Editing a nanobody against a Nitrosopumilus output domain-containing protein

The target is a Nitrosopumilus output domain-containing protein from the TACK group, possibly just one domain of it.

Target sequence: MENYTVKRALVAVIIERTLNEFGKAEYREVENRLESEYGIYFTDCLENPEYFKRVIQDIYGNAHKQILEKINDYLGELREQKDYSDFIKILEHTN

Starting nanobody, numbered sequentially along the chain: EVQLVESGGGLVQAGGSLRLSCVASGITSNNQNYAWYRQPPGNERDWVATINKDITAYADSVKGRFTVSRDNAKNTLYLQMNSLEPEDTATYYCWDLLREIWGQGTLVTVSS

Computed backbone of the complex, before any changes:
């Protein structure tokens, strides 16, 4: 039994925690860019990985790879579940 | 085999508090990924809270009132429920996110 609401909420909290560890100013800038450019919030990133990827690449440059590494660490074994793995694959895709 | 057993449910007046427990037992599991769900009478199971290691997430309807936590040494998951409302009346289940195993549930009834 899948519960997508749980996955949306967990991914949002992981993103928020990860971004705060890299700096509150950048966290706020990501939050603002997601809303102003795409009309989405952290709770929408699971189903909008391309928008999230674009914003963190713009704000963090190459350091966005460290953000991806931390998100993977927080997900742990849950990454093997399809919705999480699909999310991560899009974030890791450089093209 | 892993089993999940919930306890701590009961009858409580609105505004009151309860703490639910879920004990995980069975052969070798260090799973740190659990959730609480609830099933109101005549309705589907709804997600309540999730804990992934030390990361927690909550449904909007319970934010600020419910707290999920875990005691690793006891393999026990907790749900602290404060400021209970009649709408919180439900059978509460713990759920192993990794193995997709349900507990048997514990009934919480909140009277006005």
């Amino acid at each position: 039994m899948e519960n997508y609401t749980v996955k949306r909420a967990l991914v949002a909290v992981i993103i928020e925690r990860t971004l705060n560890e890299f700096g509150k100013a950048e966290y706020r800038e990501v939050e603002n860019r997601l809303e102003s450019e795409y009309g989405i919030y952290f709770t929408d990133c699971l189903e909008n990985p391309e928008y999230f990827k674009r914003v963190i690449q713009d704000i963090y440059g190459n350091a966005h790879k460290q953000i991806l590494e931390k998100i993977n660490d927080y997900l742990g074994e849950l990454r093997e579940q399809k919705d999480y793995s699909d999310f991560i694959k899009i974030l890791e895709h450089t093209n | 085999e892993v089993q999940l057993v919930e306890s701590g449910g009961g009858l409580v007046q609105a505004g009151g508090s309860l703490r639910l427990s879920c004990v995980a037992s069975g052969i070798t599991s260090n799973n740190q990924n659990y959730a609480w769900y609830r099933q109101p009478p005549g309705n589907e199971r709804d997600w309540v809270a999730t804990i992934n290691k030390d990361i927690t997430a909550y449904a909007d309807s319970v934010k600020g009132r419910f707290t999920v936590s875990r005691d690793n040494a006891k393999n026990t998951l907790y749900l602290q429920m404060n400021s209970l409302e009649p709408e919180d009346t439900a059978t509460y289940y713990c759920w192993d996110l990794l193995r997709e195993i349900w507990g048997q549930g514990t009934l919480v009834t909140v009277s006005s």

All structures and binding outcomes here are computed predictions, and none comes from an assay.

Round 1 tests N to V at position 33, I to L at 55, R to N at 99 and E to D at 100. This binder is predicted to bind far more weakly than the starting design, our baseline. Originally, N33 in CDR1 rests on target L78, and I55 in CDR2 lies against target V13, I14, R17 and Y74. The two CDR3 residues make no lasting contact. The variant has no reliable pose, so these conservative-looking edits cannot be judged separately.

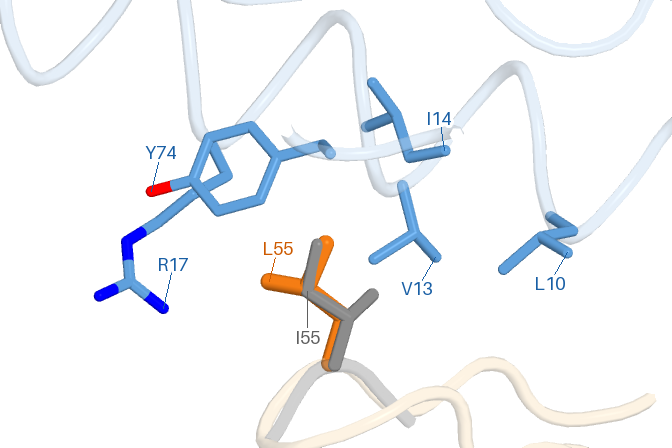
I to L at 55 near target V13, I14, R17 and Y74, with the old side chain gray, the new one orange and target residues blue. The close-ups each come from a single predicted structure, whose polar contacts are dashed; some don't hold up in repeat predictions, and the text doesn't count them.

Round 2 makes N to S at position 52, K to R at 53, L to M at 98 and E to K at 100. Predicted affinity improves greatly, and this becomes the baseline. S52 still touches target L10 but loses a hydrogen bond to the Y74 backbone. R53 now bonds there as well as to the target D73 backbone, as its branched, donor-rich tip allows. M98 keeps target E77 but leaves L78, and K100 grazes target N3. Binder T50 also gains target L10, and binder D54 adds a backbone hydrogen bond with target R17. The credit belongs to the set.

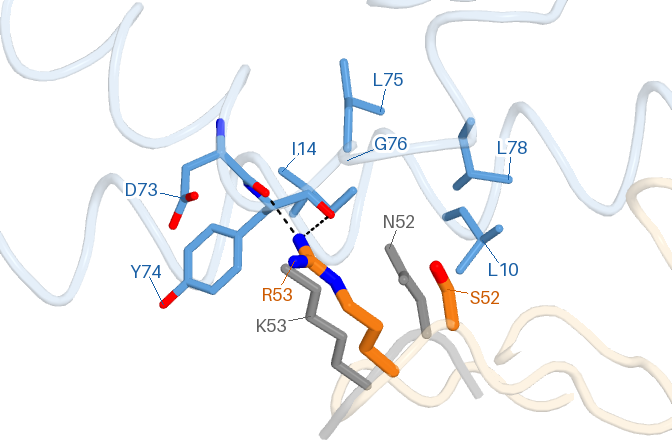
N to S at 52 and K to R at 53 near target L10, D73 and Y74.

In round 3, following N to K at position 33 and R to M at 53, the binder is expected to bind far more weakly. No dependable pose emerges. Baseline N33 hydrogen-bonds to target E77 and touches L78, where lysine may be too long. Methionine cannot make R53's backbone bonds.

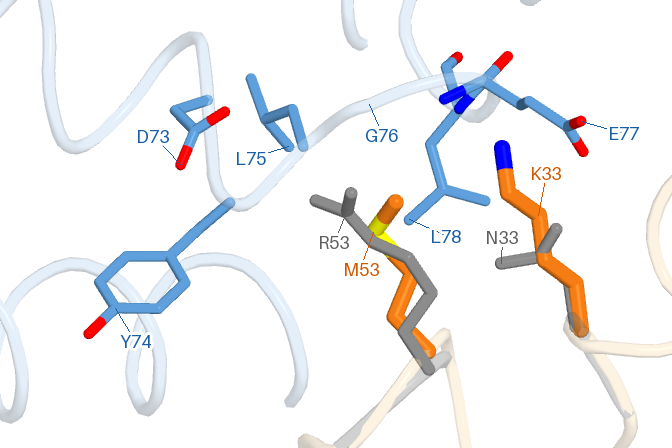
R to M at 53 and N to K at 33 near target D73, Y74, E77 and L78, overlaid on the earlier pose.

In round 4, the predicted effect of R to Y at position 53 and I to L at 55 is favorable, and both carry forward. Y53 trades the backbone bonds for packing and hydrogen bonding with target E77, which plausibly suits a ring tipped with a hydroxyl. L55 retains target I14, R17 and Y74 but not V13. Binder L97 gains target V6, while S52's packing and D54's backbone bond fade. Evidently leucine at 55 can be accommodated, despite round 1.

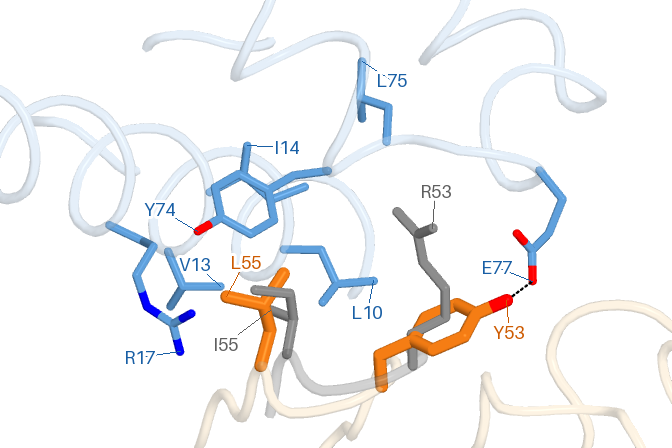
I to L at 55 and R to Y at 53 near target I14, R17, Y74 and E77.

Round 5 brings D to Q at position 54, L to F at 55, M to Y at 98 and K to T at 100. Placed in the baseline, they shift predicted binding sharply for the worse, leaving no trustworthy pose. Glutamine lacks the charge for D54's salt bridge to target R17, and rings may crowd the spots where L55 and M98 fit.

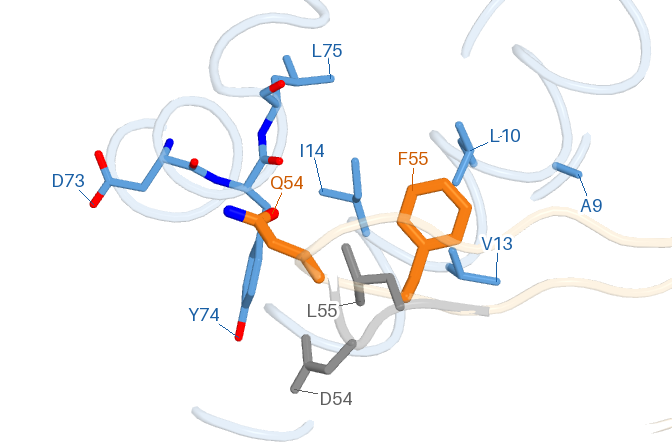
L to F at 55 and D to Q at 54 near target V13, I14 and Y74, overlaid on the earlier pose.

Round 6 tries Q to R at position 32 and S to Y at 52. Predicted engagement with the target fades. Neither residue at 32, in CDR1, holds a contact. S52 only skims target L10 and L78, whereas Y52 packs against L75 and L78 and hydrogen-bonds to E77 and the nearby backbone. However, binder N33 loses target E77 and L78, and binder T50 loses V6, which may offset the gain.

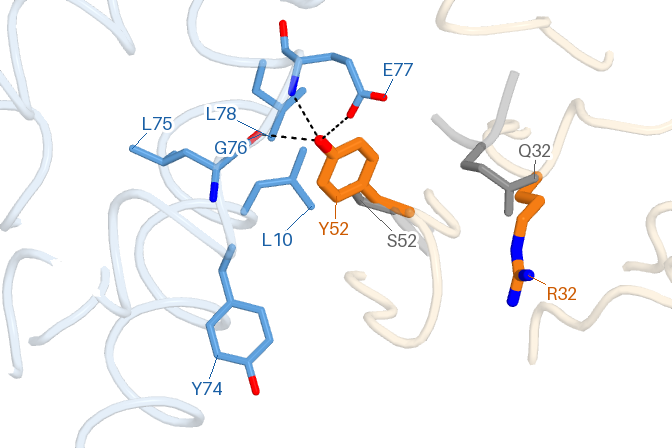
S to Y at 52 and Q to R at 32 near target L75, E77 and L78.

Round 7 evaluates T to S at position 50, S to D at 52, Y to W at 53 and L to E at 97. This binder is computed to bind far more weakly than the baseline, and its placement is uncertain. Serine removes a methyl group from T50, which sits on target V6 and L10. Aspartate brings charge near target leucines, tryptophan lacks Y53's hydroxyl, and glutamate replaces a leucine touching target V6. Any of these could contribute.

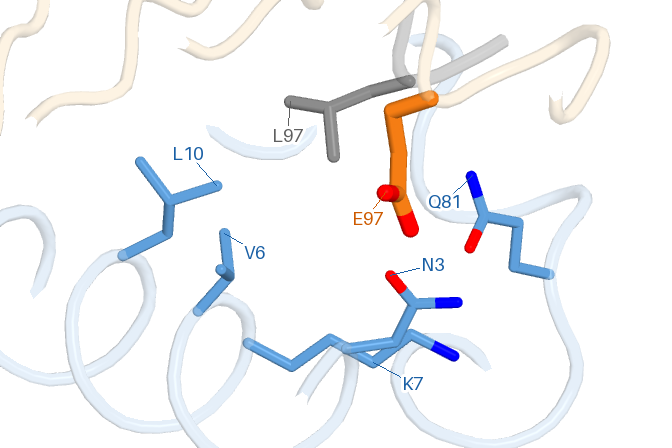
L to E at 97 near target V6, L10 and Q81.

For the round 8 variant, S to L at position 29 and S to Y at 52, predicted affinity declines. Position 29 in CDR1 stays out of contact. Y52 repeats its round 6 interactions and again N33 loses its hold, while binder L97 loses its backbone hydrogen bond to target Q81. New contacts at one position do not guarantee a better design.

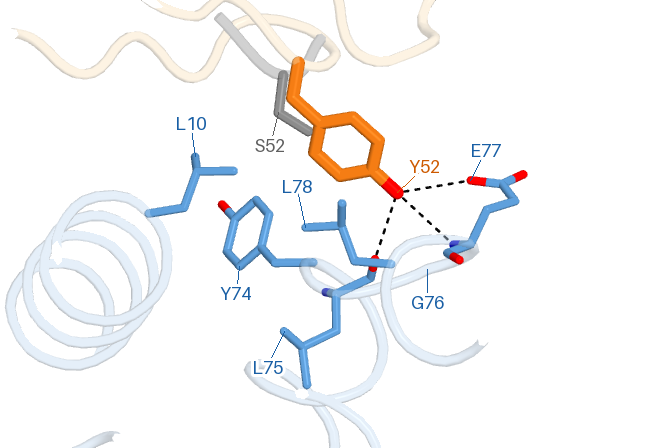
S to Y at 52 near target L75, E77 and L78.

Following round 9's N to L at position 33 and T to W at 50, modelled binding is much weaker, with no settled pose. Leucine cannot reproduce N33's hydrogen bond to target E77, and tryptophan may overfill T50's place against the helix carrying target V6 and L10.

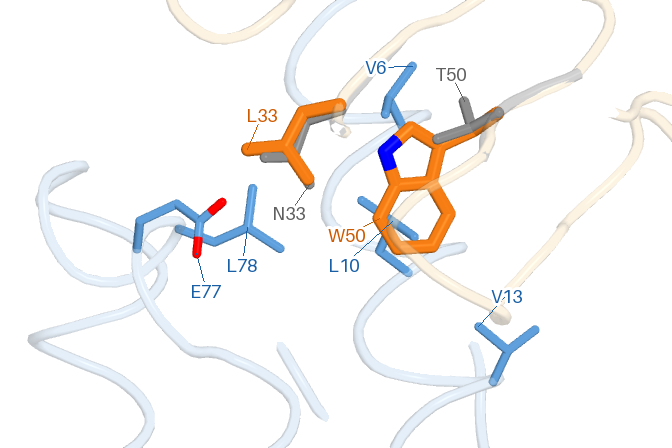
T to W at 50 and N to L at 33 near target V6, L10, E77 and L78, overlaid on the earlier pose.

Round 10 combines N to L at position 33, T to L at 56, A to M at 57 and L to V at 97. The predicted effect is strongly detrimental, and the binder cannot be placed reliably. Baseline T56 brushes target V13 and A57 sits against target A9, so larger side chains might push CDR2 off that helix. The edits at 33 and 97 also disturb existing contacts.

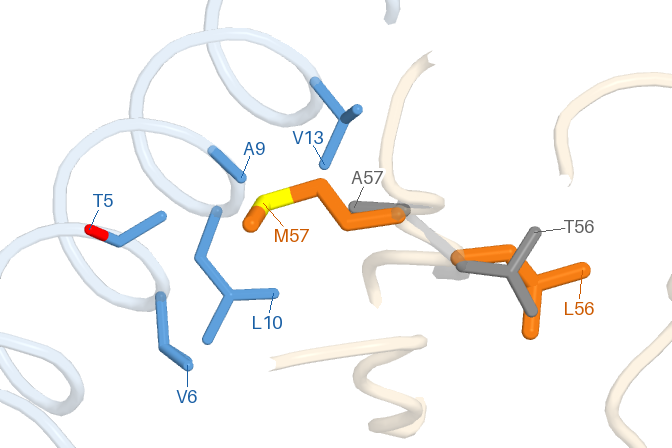
A to M at 57 and T to L at 56 near target A9 and V13, overlaid on the earlier pose.

Round 11 puts T to L at position 50, S to G at 52, Y to T at 53 and A to S at 57 into the baseline. Predicted binding shifts very unfavorably, without a credible pose. Threonine at 53 probably falls short of target E77, while leucine adds bulk by target V6 and serine adds polarity by A9. Glycine may also loosen the loop.

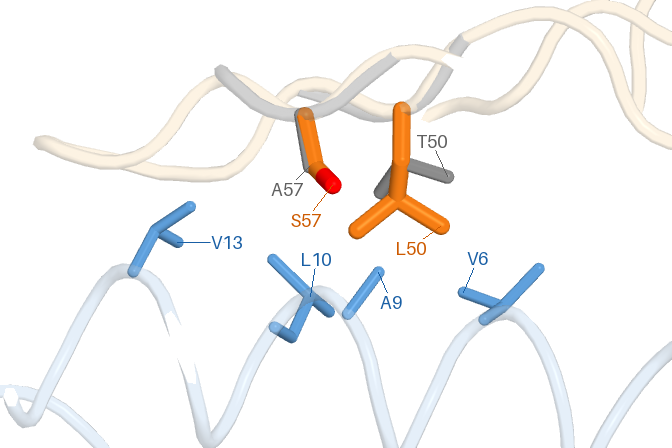
T to L at 50 and A to S at 57 near target V6, A9 and L10, overlaid on the earlier pose.

With D to E at position 54 and M to R at 98 in round 12, predicted engagement falls steeply. D54 pairs with target R17 and M98 leans on target E77, so both new charges look sensible. Yet no convincing pose results. Reach may matter as well as charge, but the contacts do not settle it.

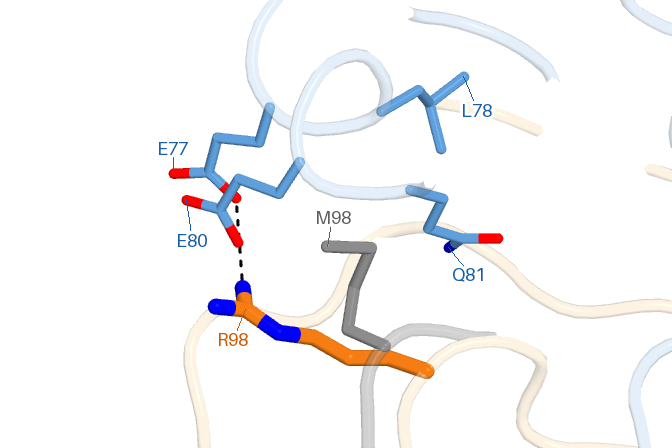
M to R at 98 near target E77, L78, E80 and Q81.

Round 13 tests L to I at position 55 and M to V at 98. This binder is predicted to bind much more weakly than the baseline and has no clear pose. Isoleucine fitted against target I14 and R17 earlier, so suspicion leans toward valine, shorter than the methionine touching target E77. The surrounding loop has changed since then, though.

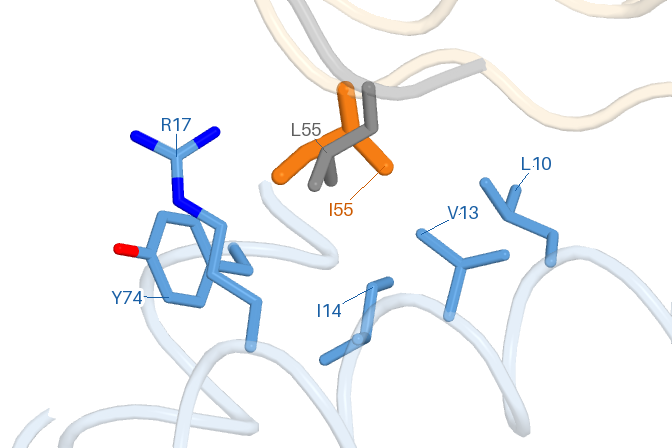
L to I at 55 near target V13, I14, R17 and Y74.

For round 14's variant, S to Y at position 52 and L to D at 97, predicted affinity improves, giving a new baseline. Y52 packs against target L75, E77 and L78, and hydrogen-bonds to their backbone and to the E77 side chain. D97 gives up target V6 and only grazes Q81, while binder N33 and M98 lose their packing. Since Y52 accompanied declines in rounds 6 and 8, its value seems to depend on its partner edit. Perhaps D97 lets it settle more fully.

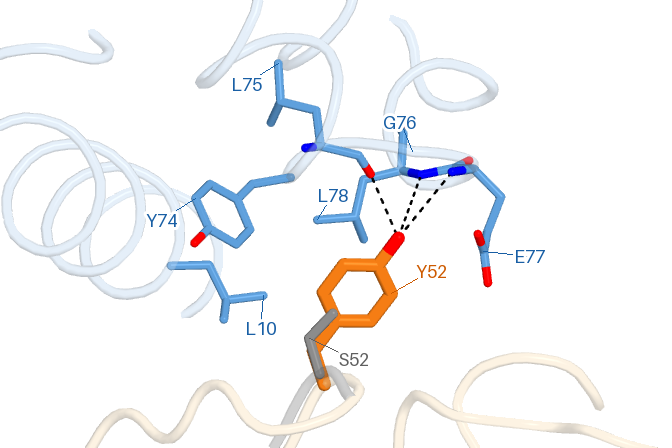
S to Y at 52 near target L75, G76, E77 and L78.

Following Q to R at position 32 and K to D at 100 in round 15, the binder is expected to bind more weakly. Q32's faint touch on target E77 disappears, and position 100 is out of contact either way. Binder N33 gains target L10 and framework Y37 gains target E2 and V6, but Y52 loses its hold on E77, a possible indirect cause.

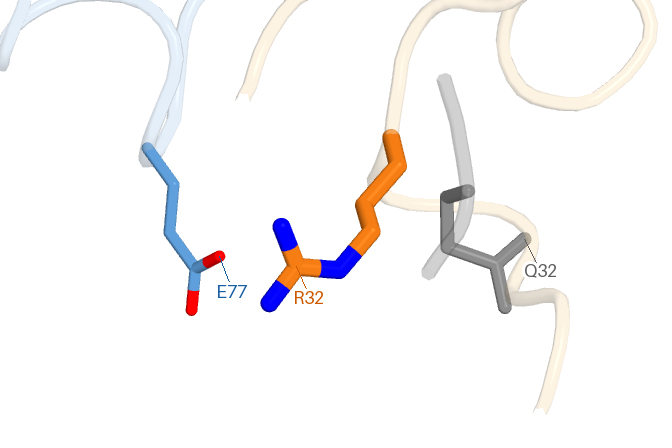
Q to R at 32 near target E77.

In round 16, the computed effect of Q to R at position 32 and Y to R at 53 is severely detrimental. The pose shifts, and neither arginine finds a steady partner. Y53's interactions with target E77 vanish, Y52 loses packing and a hydrogen bond there, and binder T50 leaves target L10. Arginine at 53 served in round 2, so its fit apparently depends on context.

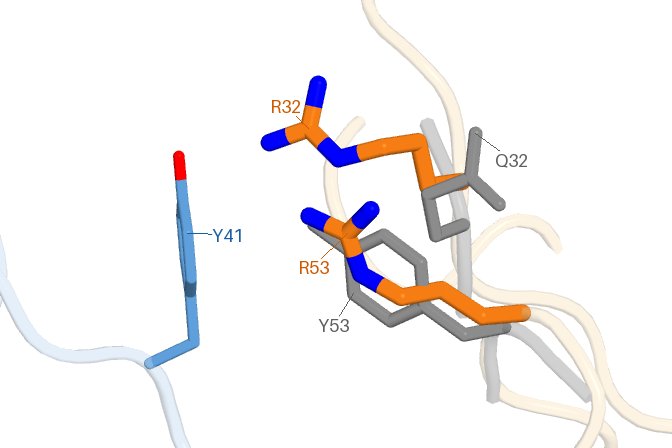
Y to R at 53 and Q to R at 32 with target Y41, the old binder overlaid on the new pose.

Round 17 places Y to F at position 52 and D to N at 54 in the baseline, and predicted binding shifts unfavorably. F52 keeps the packing on target L75, E77 and L78 but none of the hydrogen bonds. Neutral N54 loses the salt bridge and backbone bond with target R17. Shape is nearly preserved, which points to polar chemistry, though the two losses cannot be separated.

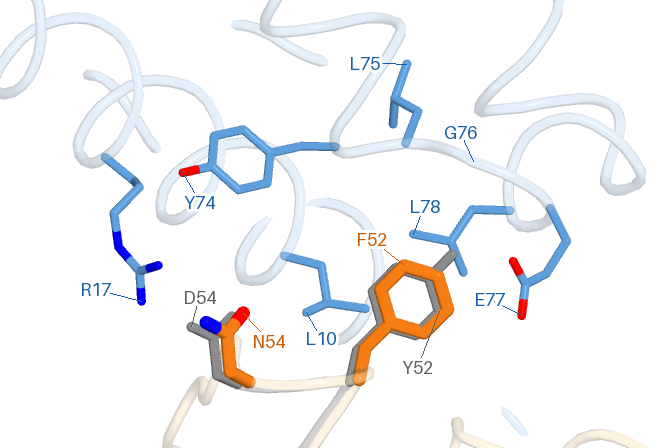
Y to F at 52 and D to N at 54 near target R17, L75, E77 and L78.

Round 18 tries N to F at position 33, T to K at 50, Y to I at 52 and L to F at 55. Predicted engagement drops drastically, and no pose is dependable. Isoleucine removes Y52's ring and hydroxyl, lysine puts charge beside target V6 and L10, and the phenylalanines may be too bulky.

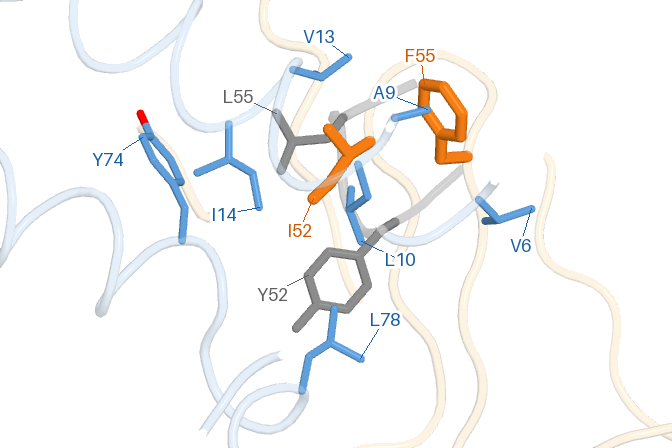
Y to I at 52 and L to F at 55 near target L10, V13, I14 and L78.

The best design overall comes from round 14. It carries Y52, Y53, L55, D97, M98 and K100, has a confidently modelled interface, and is predicted to bind far better than the start.

Final sequence: EVQLVESGGGLVQAGGSLRLSCVASGITSNNQNYAWYRQPPGNERDWVATIYYDLTAYADSVKGRFTVSRDNAKNTLYLQMNSLEPEDTATYYCWDDMRKIWGQGTLVTVSS

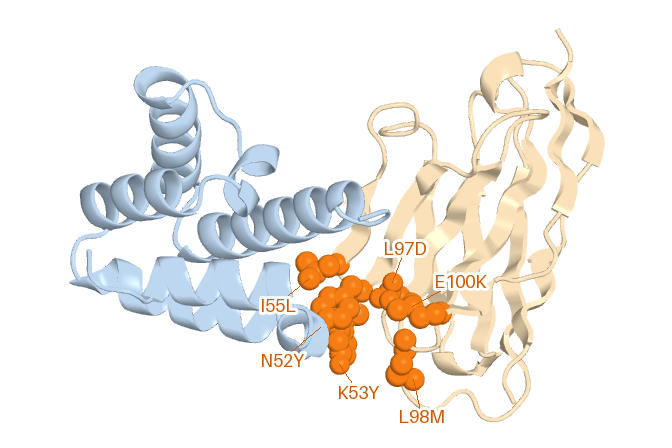
The final complex, target pale blue and binder pale orange, with side chains that differ from the start as orange spheres.

For this target, the predictions favor an interface carried mainly by CDR2. They favor tyrosines at binder positions 52 and 53 for packing and hydrogen bonding around target E77, with Y52 accompanied by D97. They also favor aspartate at 54 to pair with target R17, and a medium aliphatic residue at 55 against target V13, I14 and R17. Compact T50 and A57, with framework W47, cover the helical face from target T5 to L10.

They disfavor designs with added bulk at 50, 55 or 57, replacements for N33, D54 or M98, or arginine at 32. Every edit was tested alongside others, so these preferences are inferences from combinations.